Replacements in an antibody Fv against a Brachyspira TPR protein

Our target is a TPR domain-containing protein from Brachyspira, or possibly one domain of it: MTEELRTRIEKLIEEKHFEEAIKLCDEAIEKYDKDEDAYFLKANCYFELEDYNAAIENLNKVIELNPNSEKAYFNRAISKAKSEMYEEAIKDYDKAIELNSNDEVYYINRGVSKSNLERYVSNTSNRPSHNSE

Our starting binder is an antibody Fv: VH: EVQLVESGGGLVQPGGSLRLSCAASGFTYDFDTFHWVRQAPGKGLEWVASIIPNDDLTSYADSVKGRFTISADTSKNTAYLQMNSLRAEDTAVYYCARRNVVLDYYDTRFLAYWGQGTLVTVSS VL: DIQMTQSPSSLSASVGDRVTITCRASQSIDNYLAWYQQKPGKAPKLLIYSASKLQSGVPSRFSGSRSGTDFTLTISSLQPEDFATYYCQQAANFIRTFGQGTKVEIK

This is the structural model for those sequences.
């Protein structure tokens, strides 16, 4: 997409006009169905609308178009974590770290999913004390 | 209520050692990053060290590398800064700081929570 | 290391003035920049994160912007409580780097 259109979409996202931003992303995809930026921005909109399945689907497309996009793996991990898919989120965080090992945020958010996975397992097995398994 | 409380500051001779503590309370996660930031009297802020406790991943400013060691005890939600081979230029107020972890998706990598600081004076 | 060059080192202003403080990063840091306010004897307070986003509880007269590696903090109408020292900080990696600070004083 043009830089001008990207700026318009990003402004709509900042203003929380997510459905309108998605429409512009769809127009960009209609013109060029391999527009990585359009799928990425669309995924961000779906995430903000709490449609995590739609966010994941669009990020799958981003990763298909660019397998080295550490940001796409990171954002897909967050969407998976919001869907309580903690093991799958951890795998995507691991990939983001593999592609960029110098970002503190990838490690911290992986730690959140690891902690939530531990709590999830504990709840199905009667919760142990804070420092036990 | 989120709170960070530093302790262990004091007067120490050049070449001496001191251990600072940062007790955290009210945070959702006990594995969150701890940062130490210092400020010499009348000077600006200088980042010193950080730890990601779950990964035992530490980073240091060049000015302290080899002399300072950051560590954490997640069971006590406490970070430590072991300061060895102290020099006059290490004289500063030492702040403990943490990022906001409440948002479990997009990044708030910025230091939203700060303690009141503890003074370290390195003087003969 | 990523160096942050902050200017000016100090400025004098009157209540109601528009104040502008700048930071330049030695390399691309994306939007991973924060602005902090510090009053004497107090810990720093986060004002702006991600270059332009206002921290909760911070008055709307504070704003941040980015142009490439150049970052700006603006106070649209200076208030008596805004006389303080301001620091930028990059957070693009594990190592944090602060600008040297800008002291905003009463004219």
């Amino acid at each position: 997409m043009t830089e001008e259109l990207r700026t318009r979409i990003e402004k709509l996202i900042e203003e929380k006009h997510f459905e309108e931003a998605i429409k512009l992303c769809d127009e960009a995809i209609e013109k060029y169905d391999k527009d990585e930026d359009a799928y990425f921005l669309k995924a961000n909109c779906y995430f903000e609308l709490e449609d995590y399945n739609a966010a994941i689907e669009n990020l799958n497309k981003v990763i298909e178009l660019n397998p080295n996009s550490e940001k796409a793996y990171f954002n897909r991990a967050i969407s998976k974590a919001k869907s309580e898919m903690y093991e799958e989120a951890i795998k995507d965080y691991d990939k983001a770290i593999e592609l960029n090992s110098n970002d503190e945020v990838y490690y911290i958010n992986r730690g959140v999913s690891k902690s939530n996975l531990e709590r999830y397992v504990s709840n199905t097995s009667n919760r142990p004390s804070h420092n036990s398994e | 209520e989120v709170q960070l409380v530093e302790s262990g500051g004091g007067l120490v001779q050049p070449g001496g050692s001191l251990r600072l503590s940062c007790a955290a309370s009210g945070f959702t996660y006990d594995f969150d990053t701890f940062h130490w930031v210092r400020q010499a009297p009348g000077k600006g802020l200088e980042w010193v060290a950080s730890i990601i406790p779950n990964d035992d991943l530490t980073s240091y400013a060049d000015s302290v590398k080899g002399r300072f060691t950051i560590s954490a005890d997640t069971s006590k939600n406490t970070a430590y800064l072991q300061m060895n081979s102290l020099r006059a230029e290490d004289t500063a107020v030492y702040y403990c700081a943490r990022r906001n972890v409440v948002l479990d998706y997009y990044d708030t990598r910025f230091l939203a929570y700060w303690g009141q600081g503890t003074l370290v004076t390195v003087s003969s | 290391d990523i160096q942050m060059t902050q200017s000016p080192s100090s400025l004098s202003a009157s209540v109601g003035d528009r104040v502008t403080i700048t930071c330049r990063a030695s390399q691309s840091i994306d939007n991973y920049l924060a602005w902090y306010q510090q009053k004497p004897g107090k810990a720093p307070k986060l004002l702006i994160y991600s270059a332009s986003k206002l921290q909760s509880g911070v008055p709307s007269r504070f704003s941040g912007s980015r142009s490439g590696t150049d970052f700006t903090l603006t106070i649209s109408s200076l208030q008596p409580e805004d006389f303080a020292t301001y620091y930028c900080q990059q957070a693009a990696n594990f190592i944090r780097t602060f600008g040297q600070g800008t002291k905003v004083e009463i004219k």

Binder residues carry H: or L: for the heavy or light chain, target residues have no prefix, and numbering is sequential along each chain. The structures, and the direction of every binding change, are computed predictions that no measurement has confirmed.

The site is mostly helical. In the starting model, H:T33, H:H35 and L:R96 gather around E104, while heavy-chain loops cover Y107, I108 and V112. CDR-H3 reaches across to F47, I78 and K82, and L:D30 pairs with K71. We compare each variant with the reference, the best design so far.

1. We begin with H:Y29→D, H:F31→L, H:I52→R and L:F94→L. By the model, this variant is far less likely to bind. The original residues cover V112, Y107 and their neighbors, so adding charges and removing rings may spoil that packing. No reliable pose emerges, however, so we cannot inspect the new contacts.

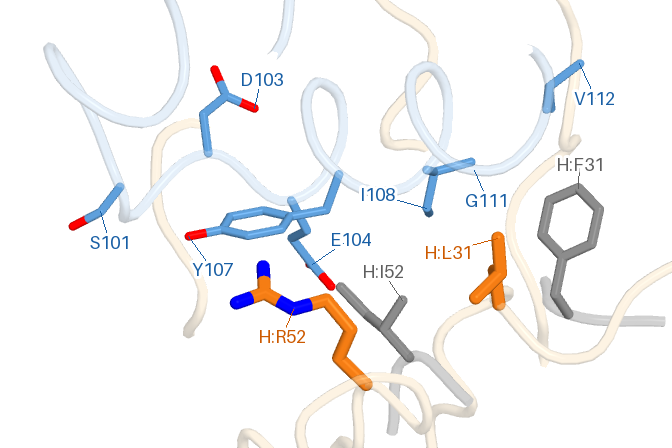
H:I52→R and H:F31→L, with old side chains gray, new ones orange, and target residues including E104, Y107 and V112 blue. Dashes in these pictures mark polar contacts in a single prediction; the text goes by what most predictions agree on, which may be fewer bonds.

2. H:L103→V and L:I95→V together are predicted to boost binding, and become part of the reference. Neither old side chain has a steady partner on the target. Now H:V103, in CDR-H3, grazes K82, L:V95 still has no partner, and H:Y105 loses its packing on K82. These contacts do not explain the gain.

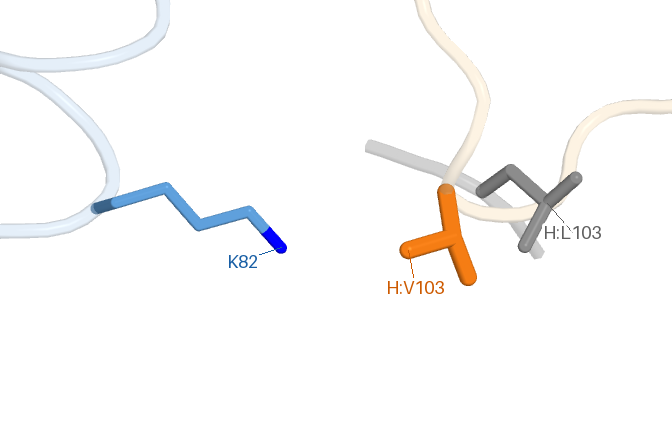
H:L103→V beside target K82.

3. With H:T33→S, H:V101→G, H:Y106→F and L:F94→M, the modelled interaction gets much stronger, and we keep all four. H:S33 preserves the hydrogen bond to E104, while H:F106 rests against E48 instead of hydrogen bonding to it. In CDR-L3, L:M94 adds a backbone hydrogen bond to N102 and stays against E104 and Y107. H:G101 has no lasting contact, though glycine might let its loop settle differently. We cannot single out one cause.

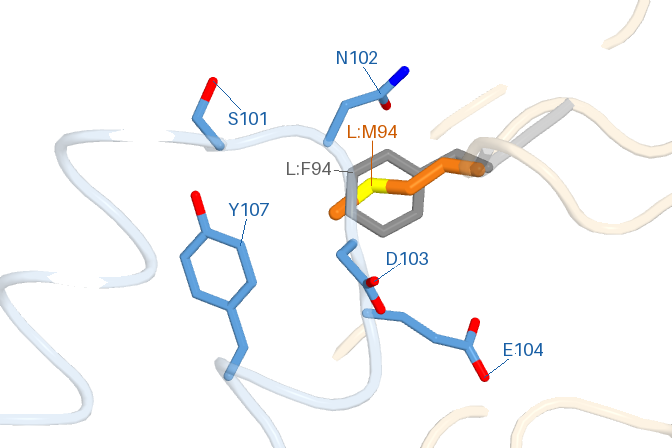
L:F94→M among target N102, D103, E104 and Y107.

4. The pair H:S33→R and H:T108→P is strongly disfavored by the calculation. The arginine, in CDR-H1, forms a salt bridge with E104, but H:H35 loses its hydrogen bond to that same glutamate. The proline gives up a faint contact with V105. Crowding around E104, or a stiffened CDR-H3, may outweigh the new charge pair.

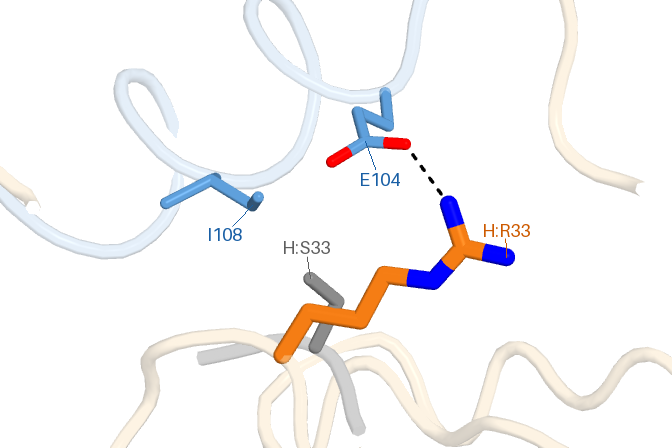
H:S33→R near target E104 and I108.

5. Now take H:S33→R with H:H35→Y, H:Y105→M and L:R96→Y. This variant scores far below the reference. H:R33 and both new tyrosines make polar contacts with E104, although the light-chain salt bridge is gone. H:Y105 had lain against N44, F47, N75 and I78, hydrogen bonding to S79 and the N75 backbone, and methionine only brushes that region. That loss, or the bulk around E104, could be responsible.

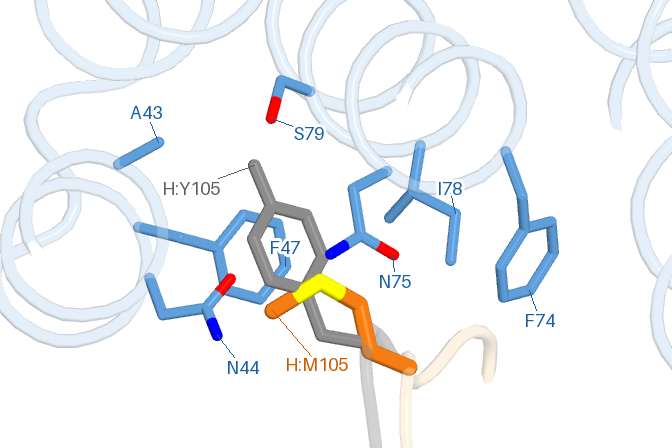
H:Y105→M with target N44, F47, N75, I78 and S79.

6. Combining H:V103→W with L:R96→Q is predicted to diminish binding. Tryptophan reaches A81, K82 and Y86 and retains V112, but gives up valine's packing on I78 and N109 and its backbone hydrogen bond to K82. Neutral glutamine cannot form the salt bridge to E104 and finds no steady substitute. Either replacement could carry the cost.

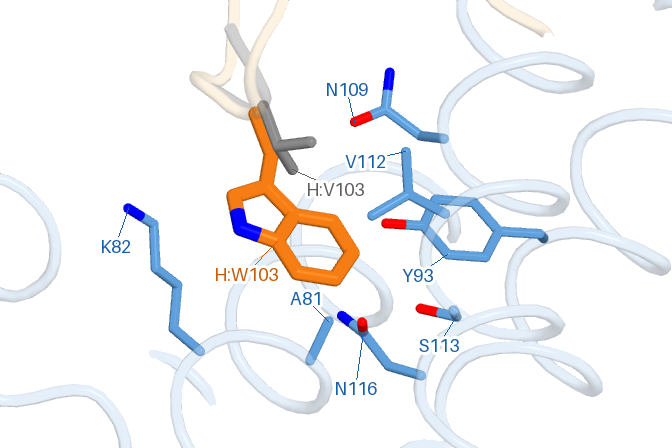
H:V103→W among target A81, K82, N109 and V112.

7. Under H:D32→S and H:D104→P, the modelled interaction gets much weaker. Proline removes a negative charge near E48 and meets V112, which sounds helpful. But H:V103 loses V112, and in CDR-H1 the serine lacks the aspartate's contact with I108. Proline may also restrict the shapes open to CDR-H3.

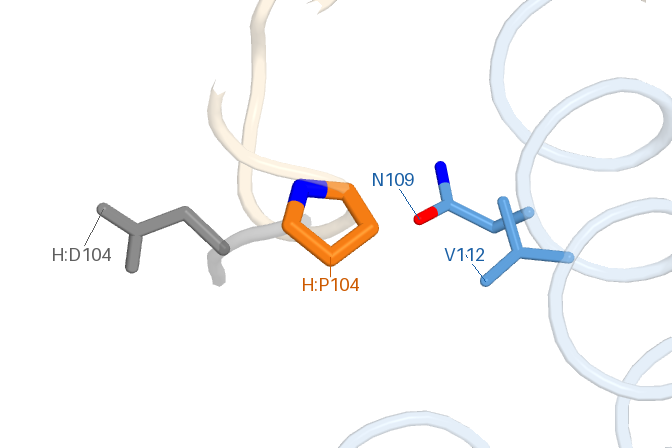
H:D104→P near target N109 and V112, with the old binder overlaid on the new pose.

8. Next come H:D104→Y, H:Y105→F, H:T108→D and L:M94→L. The variant scores about level with the reference, which stays in place. H:Y104 lies against A81, K82 and V112 and hydrogen bonds with N109, S113 and N116. Meanwhile, H:F105 loses the tyrosine's hydrogen bonds and close packing, L:L94 lets go of Y107, and H:D108 only skims V105, as threonine did. Gains and losses plausibly cancel.

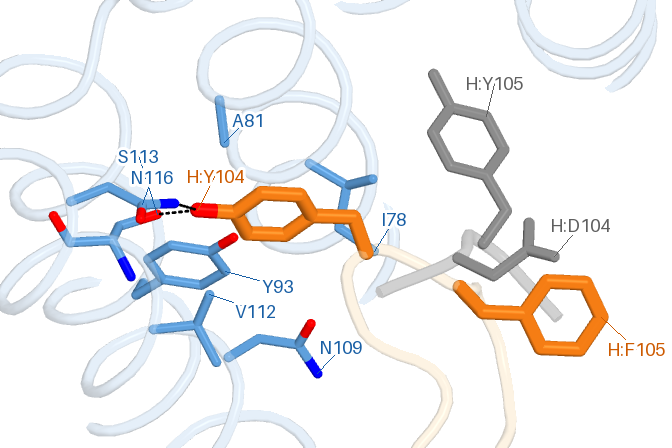
H:D104→Y and H:Y105→F with target I78, A81, N109, V112, S113 and N116.

9. H:D32→L alone makes the Fv far less likely to bind, by the model. Although leucine is more hydrophobic, it makes poorer contact with I108 than aspartate does. H:Y29 picks up S115, but H:H35 loses its hydrogen bond to E104. Perhaps the aspartate helps hold CDR-H1 in position.

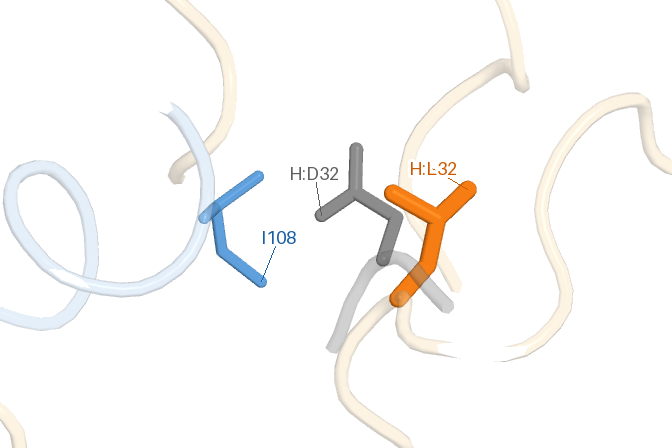
H:D32→L beside target I108.

10. H:Y105→F, on its own, is disfavored by the calculation. The ring still sits against N44, F47, N75 and I78, but without a hydroxyl it cannot hydrogen bond to S79 or the N75 backbone. Since the packing partners are unchanged, we can reasonably infer that the hydroxyl contributes in this pose.

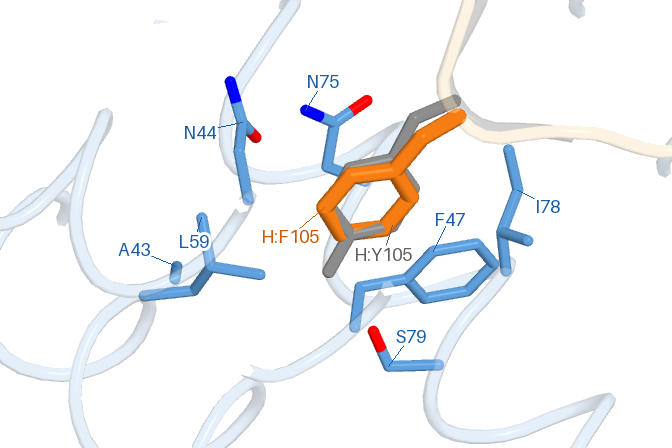
H:Y105→F among target N44, F47, N75, I78 and S79.

11. Another single replacement, H:F31→A, scores above the reference and is carried forward. Phenylalanine had covered G111, V112 and S115, whereas alanine has no lasting contact. Nearby in CDR-H1, however, H:Y29 gains packing on I108 and a hydrogen bond to the V112 backbone, as H:D32 eases off I108. Removing one ring seems to make room for another.

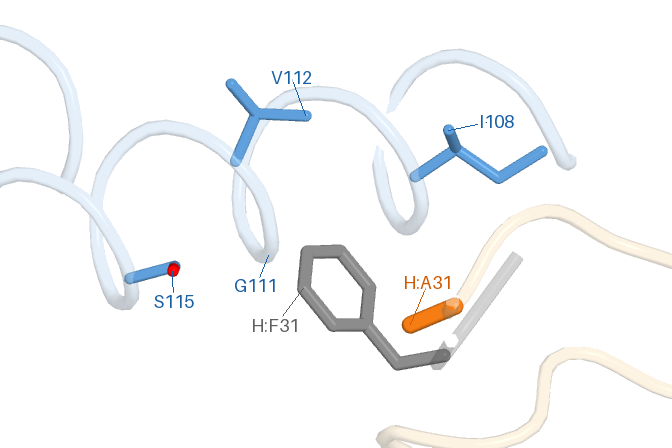
H:F31→A near target I108, G111, V112 and S115.

12. The set H:D32→Y, H:V103→P, L:D30→N and L:Y32→V is predicted to diminish binding sharply. H:Y32 settles on I108 and V112 while H:Y29 loses both, suggesting competition for one surface. In CDR-L1, asparagine forfeits the salt bridge to K71, and valine loses a glancing contact with it. H:P103 keeps the packing on V112.

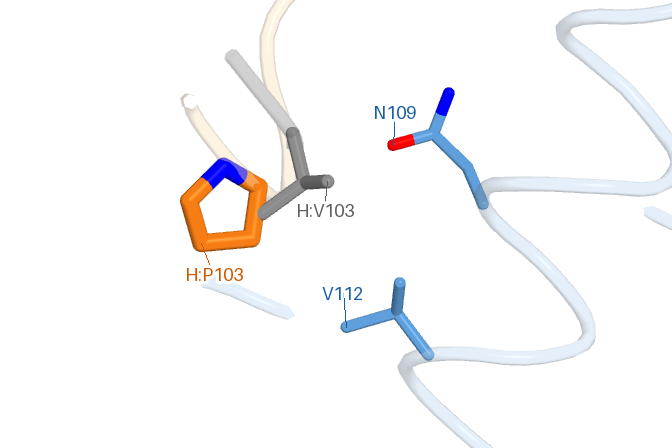
H:V103→P beside target N109 and V112.

13. With H:F106→Y and L:Y32→R, the modelled interaction gets weaker. In the current reference, H:F106 nestles against N44, F47, E48, N75 and I78. Tyrosine keeps only E48, to which it hydrogen bonds. L:R32 gains salt bridges to E70 and D103, and other contacts shift both ways, including the loss of H:Y29's hydrogen bond. The lost ring packing may outweigh the new charge pairs.

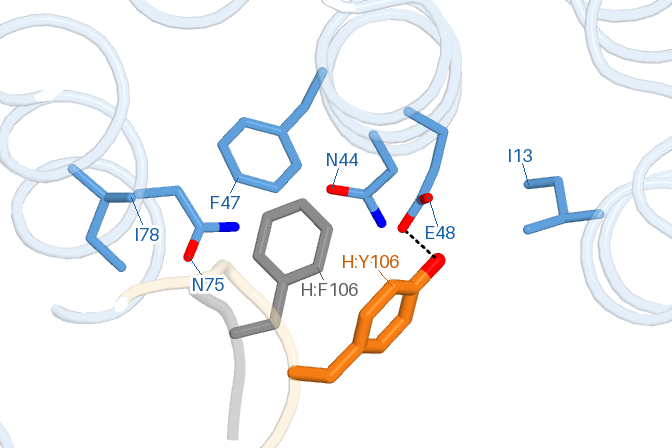
H:F106→Y with target N44, F47, E48, N75 and I78.

14. Consider H:Y29→D, H:V103→T, L:D30→Y and L:N93→D. The calculation strongly disfavors this variant. H:D29 retains just a trace of the tyrosine's contact with V112, and L:Y30 cannot form the K71 salt bridge. H:T103 meets N109 rather than V112, while H:D104 loses K82, Y93 and N109. A hydrogen bond from L:D93 to N102 and packing of H:Y105 on I78 apparently do not compensate.

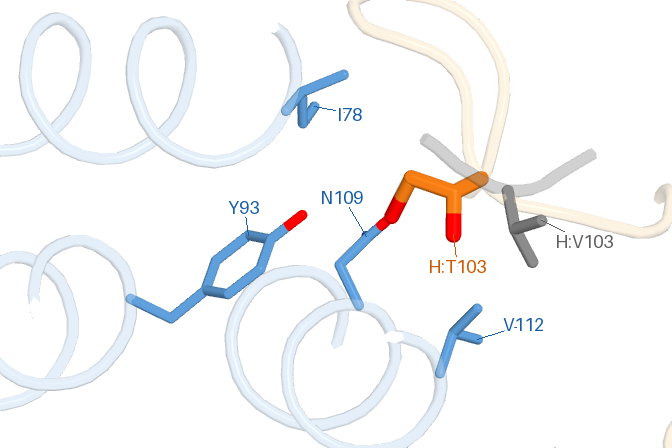
H:V103→T among target I78, Y93, N109 and V112.

The best design overall is variant 11: VH: EVQLVESGGGLVQPGGSLRLSCAASGFTYDADSFHWVRQAPGKGLEWVASIIPNDDLTSYADSVKGRFTISADTSKNTAYLQMNSLRAEDTAVYYCARRNGVVDYFDTRFLAYWGQGTLVTVSS VL: DIQMTQSPSSLSASVGDRVTITCRASQSIDNYLAWYQQKPGKAPKLLIYSASKLQSGVPSRFSGSRSGTDFTLTISSLQPEDFATYYCQQAANMVRTFGQGTKVEIK

It carries H:F31→A, H:T33→S, H:V101→G, H:L103→V, H:Y106→F, L:F94→M and L:I95→V. By the model, it is far more likely to bind than the starting Fv, and its interface is predicted with confidence.

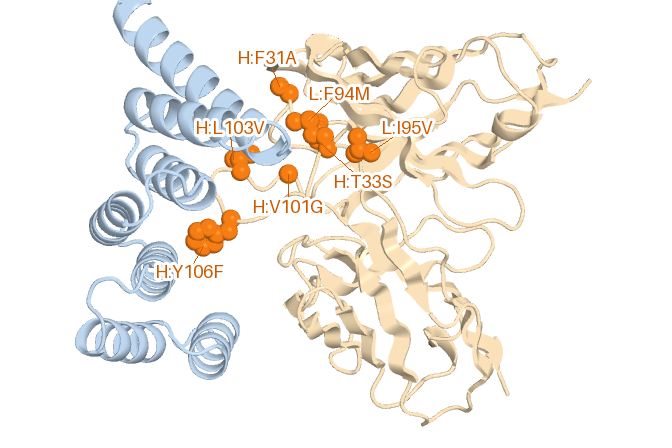
The whole final complex, with the target pale blue, the binder pale orange and the replaced side chains as orange spheres.

So what does this target want? Around E104, the predictions favor compact hydrogen-bonding side chains, H:S33 and H:H35, beside the positive charge of L:R96. Nonpolar H:I52, H:L57 and L:M94 cover Y107, and salt bridges join L:D30 to K71, H:D55 to R110 and H:R109 to D103.

In CDR-H1, they favor the ring of H:Y29 on I108 and V112, with a small H:A31 and with H:D32 retained. In CDR-H3, they favor nonpolar H:V103 on V112, H:F106 against F47 and I78, and the hydroxyl-bearing ring of H:Y105, which ends up bonded to E48. H:D104 supplies hydrogen bonds to Y93 and N109.

The predictions argue against crowding E104, removing the charge of L:D30 or L:R96, and adding proline to CDR-H3. Those cautions come from combined replacements, so they are less certain than the results for H:F31→A, H:D32→L and H:Y105→F, each of which is modelled alone.